# Reading a nanobody interface with a DUF493 protein

The target is a DUF493 domain-containing protein from an unclassified member of Candidatus Omnitrophota.

Target sequence: MSERLPSVPKLQFPIICHYRIIAVNRNEISVDIESVLKKFEVKTKLQDGNKSNKSNYLSFGVDINVKSKEEMCKVNSDLLNVEGVKMVL

Starting nanobody: QVQLAESGGGLVQAGGSLRLSCAASGRTDSIQAMGWFRQAPGKERDFVAGIRVSDGDTYYADSVKGRFTITRDNYKNTLYLQMDSLKPEDTAVYYCKGIVVESDGSYVENVWGQGTLVTVSS

Folding the sequences together gives this model.
């Protein structure tokens, strides 16, 4: 019994995850996102995928070294709680 | 668990069209967002388009706006990418991604498909 549980794929932590953050184009949106990111081990600078500041939405990319399933949940929820963040992929 | 399987890739002439599919299976009622990414040879994986499942709202990379359309059939749990006016720079392996969140927020998982190759010849 202790030798075998039902076969379930297992993530090996830590794992570097790439996040795409879709947010409204508002003043300080990147500053607010970076504030959240300070809680995590960020591996790349927050990268703006849009070069025009006239778009209604901005797309940001970031790599985070995620240390557990609990932290994976926290990254997702904390980013989505930033005012103006619409989706985290 | 959720599994994603892409299909529909192939060789197409510049200016042509192609439709990619991503079939989701497993606990698909827990999917909150889906999207397409692509990776060209020697480049990093890049965002193409995304859809929020709750209301169907969509977002596109600037490079594909007006040419690509992301849709989702909630009944079939299948994500689509209609690619029109294809250019050689669209050549890449296209990956489907899903964000799986349990209803109580206790579990979040990033799920990737295995990819499907799109080659656009001039």
């Amino acid at each position: 019994m202790s030798e075998r549980l039902p076969s379930v794929p297992k993530l090996q932590f830590p794992i570097i995850c790439h996040y795409r953050i879709i947010a409204v184009n508002r003043n300080e949106i990147s500053v607010d996102i970076e504030s959240v990111l300070k809680k995590f081990e960020v591996k790349t600078k927050l990268q703006d995928g849009n070069k025009s500041n006239k778009s209604n939405y901005l797309s940001f990319g970031v790599d985070i070294n995620v240390k557990s399933k609990e932290e994976m949940c926290k990254v997702n929820s904390d980013l989505l709680n930033v005012e103006g963040v619409k989706m985290v992929l | 668990q959720v599994q994603l399987a892409e299909s529909g890739g192939g060789l197409v002439q510049a200016g042509g069209s192609l439709r990619l599919s991503c079939a989701a299976s497993g606990r698909t009622d827990s999917i909150q967002a889906m999207g397409w990414f692509r990776q060209a040879p020697g480049k990093e994986r890049d965002f193409v388009a995304g859809i929020r499942v709750s209301d169907g709202d969509t977002y596109y990379a600037d490079s594909v706006k007006g040419r690509f359309t992301i849709t989702r059939d909630n009944y079939k749990n299948t994500l689509y990418l209609q690619m029109d006016s294809l250019k050689p720079e669209d050549t890449a392996v296209y990956y489907c991604k899903g964000i799986v969140v349990e209803s109580d927020g206790s579990y979040v998982e990033n799920v990737w498909g295995q990819g499907t190759l799109v080659t656009v010849s001039s």

Numbering runs sequentially along each chain, without an antibody scheme. The site spans target strands, including His18, Tyr19, Arg20, Ile22, Tyr57 and Lys86 through Leu89, and a helical surface bearing Lys69, Glu70, Met72, Cys73, Asn76 and Leu80.

All structures here are computed, and every effect on binding comes from calculation rather than experiment. Each trial makes replacements in the parent sequence, the best nanobody so far.

## Trial 1: G50I/K97W

G50I/K97W is predicted to impair binding severely. In the parent, Gly50 in CDR2 only grazes target Met87 and Leu89, while Lys97 in CDR3 hydrogen-bonds to the backbone of target His18 and Leu89. The variant cannot be placed reliably. Tryptophan lacks lysine's amino group and isoleucine may crowd the interface, but their effects cannot be separated.

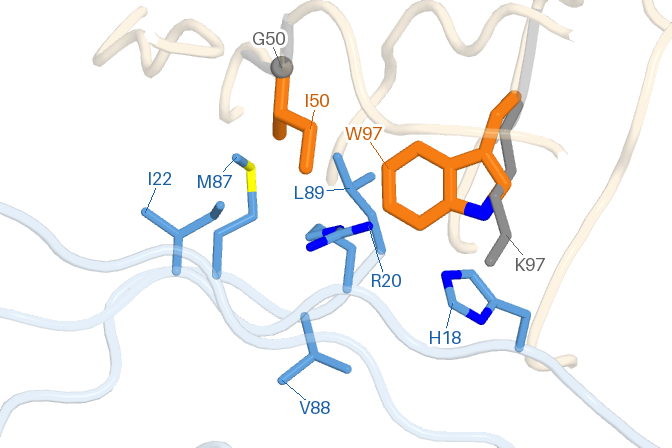
G50I/K97W is laid onto the parent's pose, with old side chains gray, new ones orange, and target residues, including His18, Met87 and Leu89, blue. These views use one predicted model apiece and draw its polar contacts as dashes; the text follows the consensus of the predictions, so the two can differ.

## Trial 2: Y59W/E109D

Computed binding goes down with Y59W/E109D. Tyr59 in CDR2 rests against target Ile22, Tyr57, Lys86 and Met87, whereas Glu109 in CDR3 scarcely reaches target Met72. No dependable pose emerges for the variant. The better-packed tyrosine seems the likelier source of the loss, although either replacement could contribute.

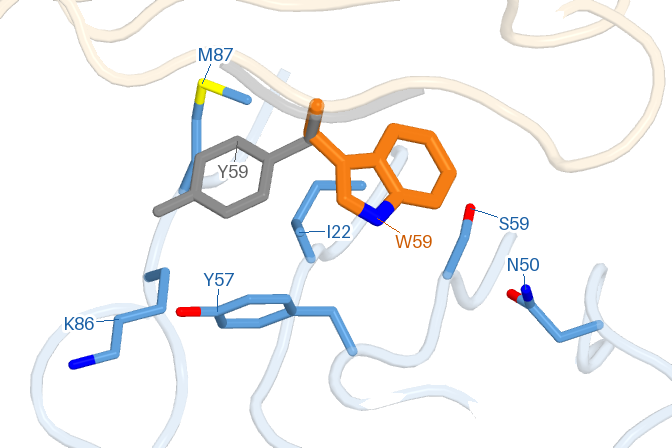
Y59W is overlaid on the parent's pose near target Ile22, Tyr57, Lys86 and Met87.

## Trial 3: A33N/Y107E

A33N/Y107E comes out ahead in the prediction. In CDR1, Asn33 keeps alanine's contact with target Met87 and adds a hydrogen bond to the backbone of target Val88. In CDR3, Glu107 forms a salt bridge with target Lys69, where tyrosine simply packs. Both supply a polar partner for a target group, so either could explain the gain. Both are carried forward.

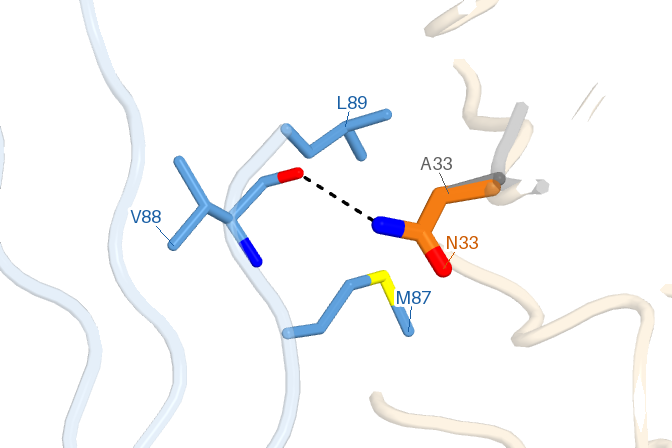
A33N appears beside target Met87, Val88 and Leu89.

## Trial 4: Y59W

On its own, Y59W is predicted to weaken binding. Tryptophan meets the same target residues as tyrosine: Ile22, Tyr57, Lys86 and Met87. The contacts therefore do not explain the loss, though the larger ring may fit this surface less comfortably.

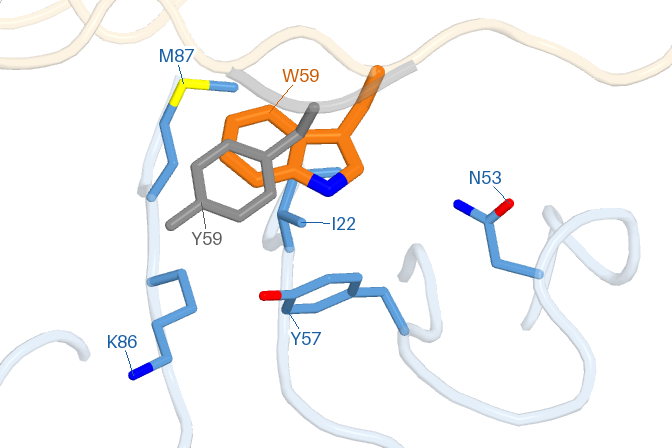
Y59W is shown with target Ile22, Tyr57, Lys86 and Met87.

## Trial 5: V108F/E109L

The predicted effect of V108F/E109L, both in CDR3, is negative. Val108 lies against target Cys73 and Asn76, but phenylalanine finds no lasting contact. Glu109 has no stable partner in this parent, and leucine merely brushes target Met72. Lost helix packing is a plausible cause: a larger hydrophobic side chain helps only if it can settle against something.

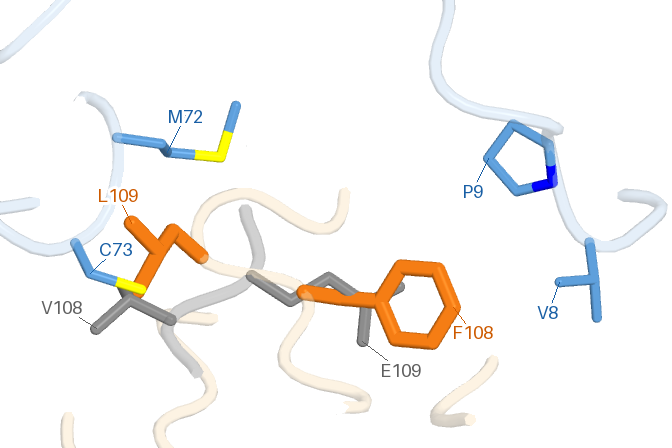
V108F/E109L is shown near target Val8, Pro9, Met72 and Cys73, with the parent laid onto the new pose.

## Trial 6: Q32M

Q32M comes out behind in the prediction. Gln32 in CDR1 lightly touches target Asn76 and Leu80, and methionine retains only the faint Leu80 contact. Binder Tyr59 also loses its packing against target Lys86. An amide may suit the neighbourhood of Asn76 better than a nonpolar side chain does.

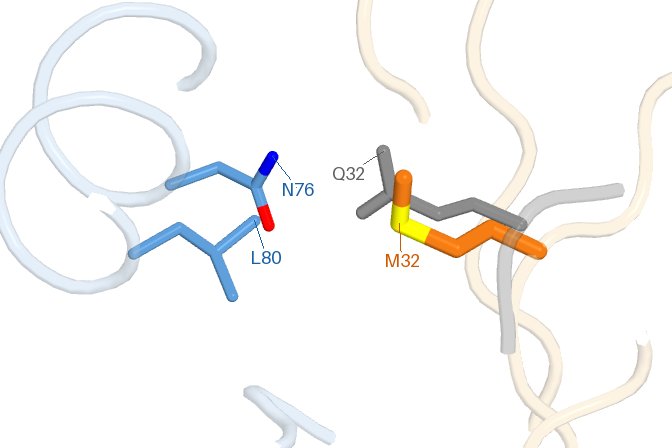
Q32M appears with target Asn76 and Leu80.

## Trial 7: N33G

With N33G, computed binding goes down sharply. Asparagine's hydrogen bond to the target Val88 backbone disappears, and its packing on target Met87 gives way to glancing contacts with Met87 and Leu89. Glycine may also loosen CDR1. This supports a role for Asn33, but does not isolate its share of the gain in trial 3, since glycine lacks even alanine's methyl group.

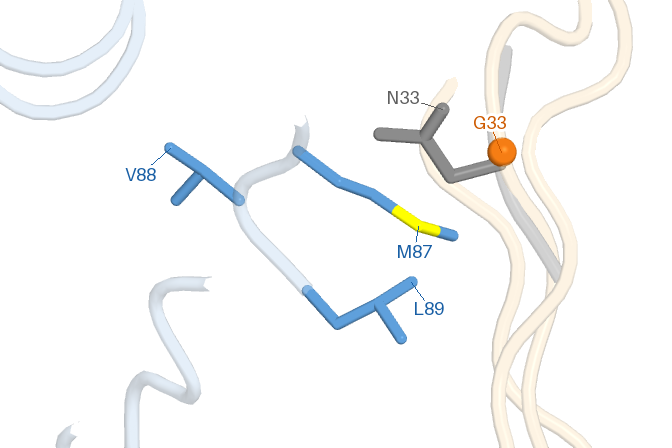
N33G is shown beside target Met87, Val88 and Leu89.

## Trial 8: R52I

R52I is predicted to weaken binding greatly. Arg52 in CDR2 donates a hydrogen bond to the backbone of target Lys86. The variant's placement is uncertain, but isoleucine's short hydrocarbon side chain cannot make that bond, which probably contributes to the loss.

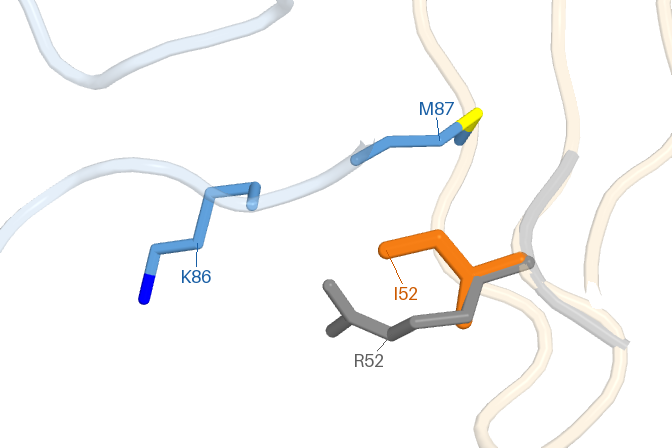
R52I is laid onto the parent's pose beside target Lys86 and Met87.

## Trial 9: Y59K

Y59K falls far behind in the prediction. The variant has no trustworthy pose to compare with tyrosine's packing on target Ile22, Tyr57, Lys86 and Met87. Lysine removes the flat ring and could bring positive charge near Lys86. Together with Y59W, this suggests a preference for an aromatic side chain of tyrosine's size.

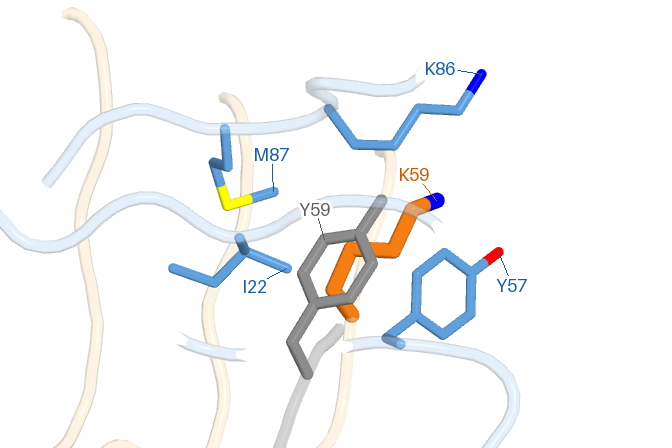
Y59K appears with target Ile22, Tyr57, Lys86 and Met87.

## Trial 10: N33S/I99L

For N33S/I99L, the predicted effect is strongly negative. In the parent, Asn33 engages target Met87 and Val88, and Ile99 in CDR3 leans on target Leu89. The new contacts cannot be read with confidence. Serine may be too short for the hydrogen bond to Val88, or leucine's different branching may disturb packing.

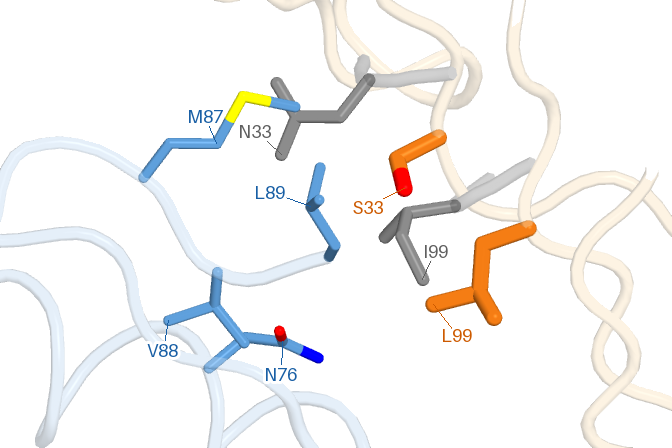
N33S/I99L is shown with target Asn76, Met87, Val88 and Leu89.

## Trial 11: V101L

V101L is predicted to impair binding heavily. Val101 in CDR3 only skims target Asn76, yet the leucine variant yields no reliable arrangement. So faint a contact does not explain the result; an effect on loop shape is one possibility.

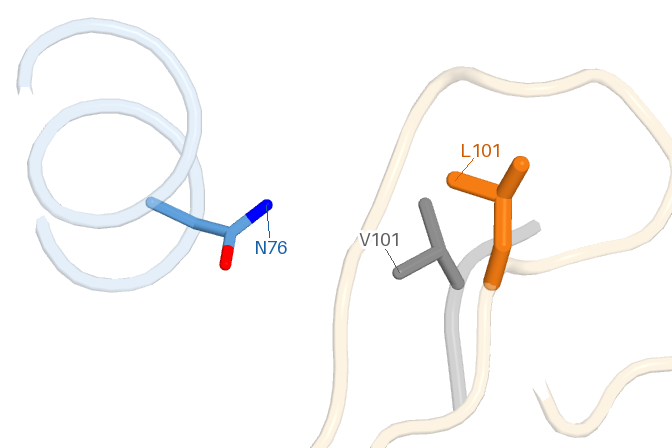
V101L appears near target Asn76.

## Trial 12: N110F

N110F is predicted to strengthen binding. Asn110 in CDR3 hardly reaches target Cys17 and Met72, whereas phenylalanine packs against target Tyr19 and Met72. The ring plausibly covers a hydrophobic patch between strand and helix that the small amide leaves open. Framework Asp62 also gains a hydrogen bond to target Asn50. Phe110 joins the parent sequence.

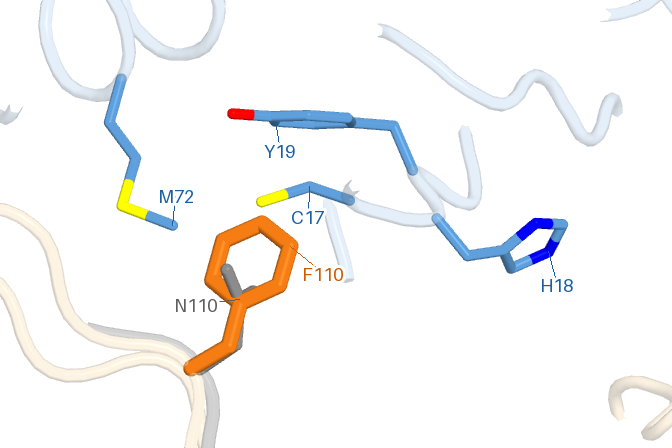
N110F is shown with target Cys17, His18, Tyr19 and Met72.

## Trial 13: V108A

Computed binding goes up with V108A. Valine contacts target Cys73 and Asn76; alanine sits against Met72 and Cys73 and forms a backbone-to-backbone hydrogen bond with target Lys69. The smaller side chain apparently lets CDR3 approach the helix more closely.

Other contacts adjust. Binder Gln32 gains a hydrogen bond to target Asn76, Ile99 moves from target Leu89 to Asn76, and framework Phe47 leaves Leu89. Binder Glu107 loses its salt bridge with target Lys69 and lies near the like-charged target Glu70. Despite these apparent costs, Ala108 is carried forward.

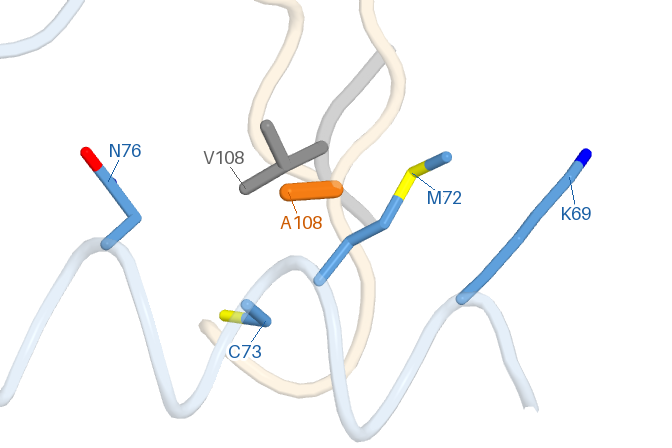
V108A appears beside target Lys69, Met72, Cys73 and Asn76.

## Trial 14: K97F

The predicted effect of K97F is large and negative. Lys97 packs against target Leu89 and hydrogen-bonds to the backbone of target His18 and Leu89. Phenylalanine's side chain cannot donate such bonds, and the variant has no convincing pose. As trial 1 hints, aromatic bulk seems a poor substitute for this polar anchor.

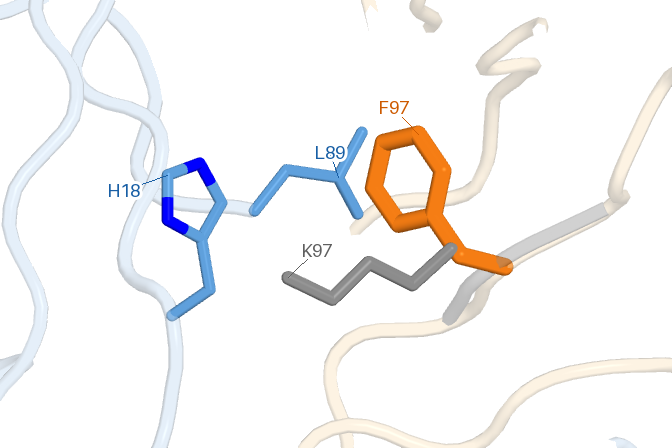
K97F is overlaid on the parent's pose with target His18 and Leu89.

## Trial 15: E107I

E107I comes out far behind in the prediction. Glu107 lies against target Lys69 and Glu70, whereas isoleucine contacts Met72 and Asn76 in a shifted pose. Binder Phe47 and Ile99 regain target Leu89, and binder Glu102 forms a salt bridge with Lys69. However, binder Gln32 and Ile99 lose target Asn76, and framework Asp46 loses its salt bridge to target Arg20. Removing an apparent repulsion seems to cost more across the interface than it saves locally.

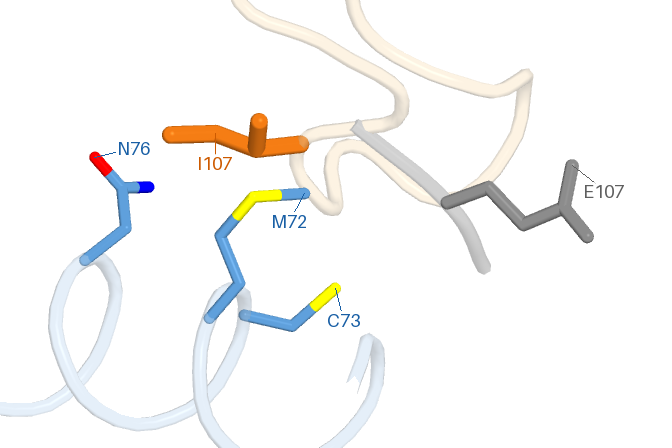
E107I is shown near target Met72, Cys73 and Asn76, with the parent laid onto the new pose.

## Trial 16: A108I

A108I is predicted to weaken binding. Isoleucine keeps alanine's contacts with target Met72 and Cys73 and adds Asn76, but loses the backbone hydrogen bond to target Lys69. The adjustments of trial 13 reverse: binder Phe47 and Ile99 return to target Leu89, binder Glu107 trades its proximity to Glu70 for the Lys69 salt bridge, and binder Gln32 and Ile99 release Asn76. Like valine, isoleucine probably holds the loop's backbone away from the helix.

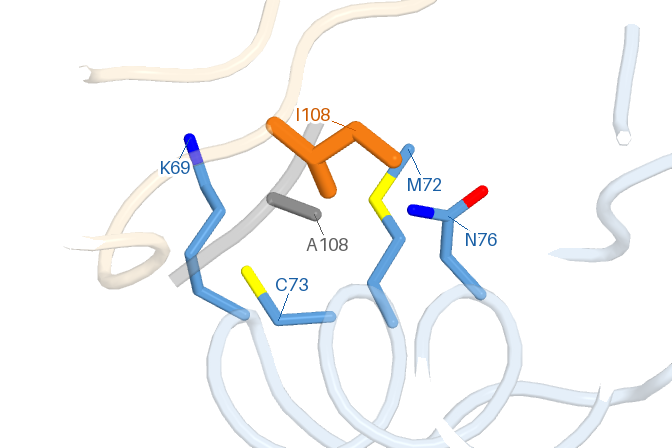
A108I appears with target Lys69, Met72, Cys73 and Asn76.

## The resulting design

The best design comes from trial 13 and carries A33N/Y107E/V108A/N110F. Its predicted binding is far better than that of the starting nanobody, and its interface is modelled with confidence.

Final sequence: QVQLAESGGGLVQAGGSLRLSCAASGRTDSIQNMGWFRQAPGKERDFVAGIRVSDGDTYYADSVKGRFTITRDNYKNTLYLQMDSLKPEDTAVYYCKGIVVESDGSEAEFVWGQGTLVTVSS

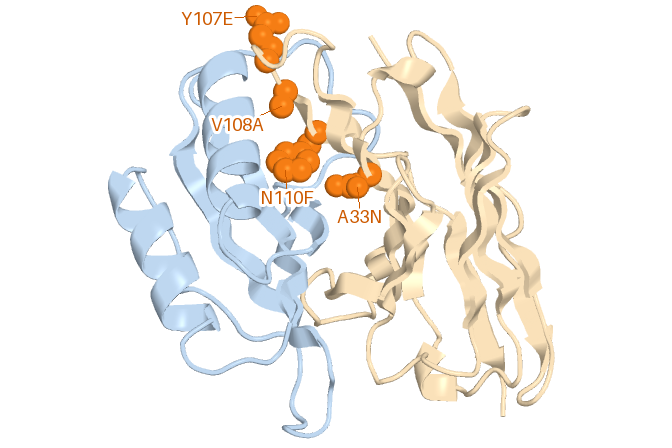
The final complex shows the target in pale blue and the binder in pale orange, with side chains that differ from the start as orange spheres.

## What this target wants from a binder

Along the strands, the predictions favor side chains that hydrogen-bond to the target's backbone: binder Asn33 to Val88, Arg52 to Lys86, and Lys97 to His18 and Leu89. They prefer tyrosine at binder position 59 to tryptophan or lysine. Framework Phe37, Asp46 and Phe47 surround target Arg20, although no trial replaces them.

Toward the helix, they favor a small residue at binder position 108 and an aromatic one at 110, which in the final model contacts target Cys17, Tyr19 and Leu89. Polar binder residues complete this side, with Gln32 bonding to target Asn76, Glu107 lying against target Lys69, and Glu109 forming a salt bridge with that lysine.

The predictions argue against removing the hydrogen-bond donors, adding bulk at binder position 101 or 108, and making Gln32 or Glu107 aliphatic.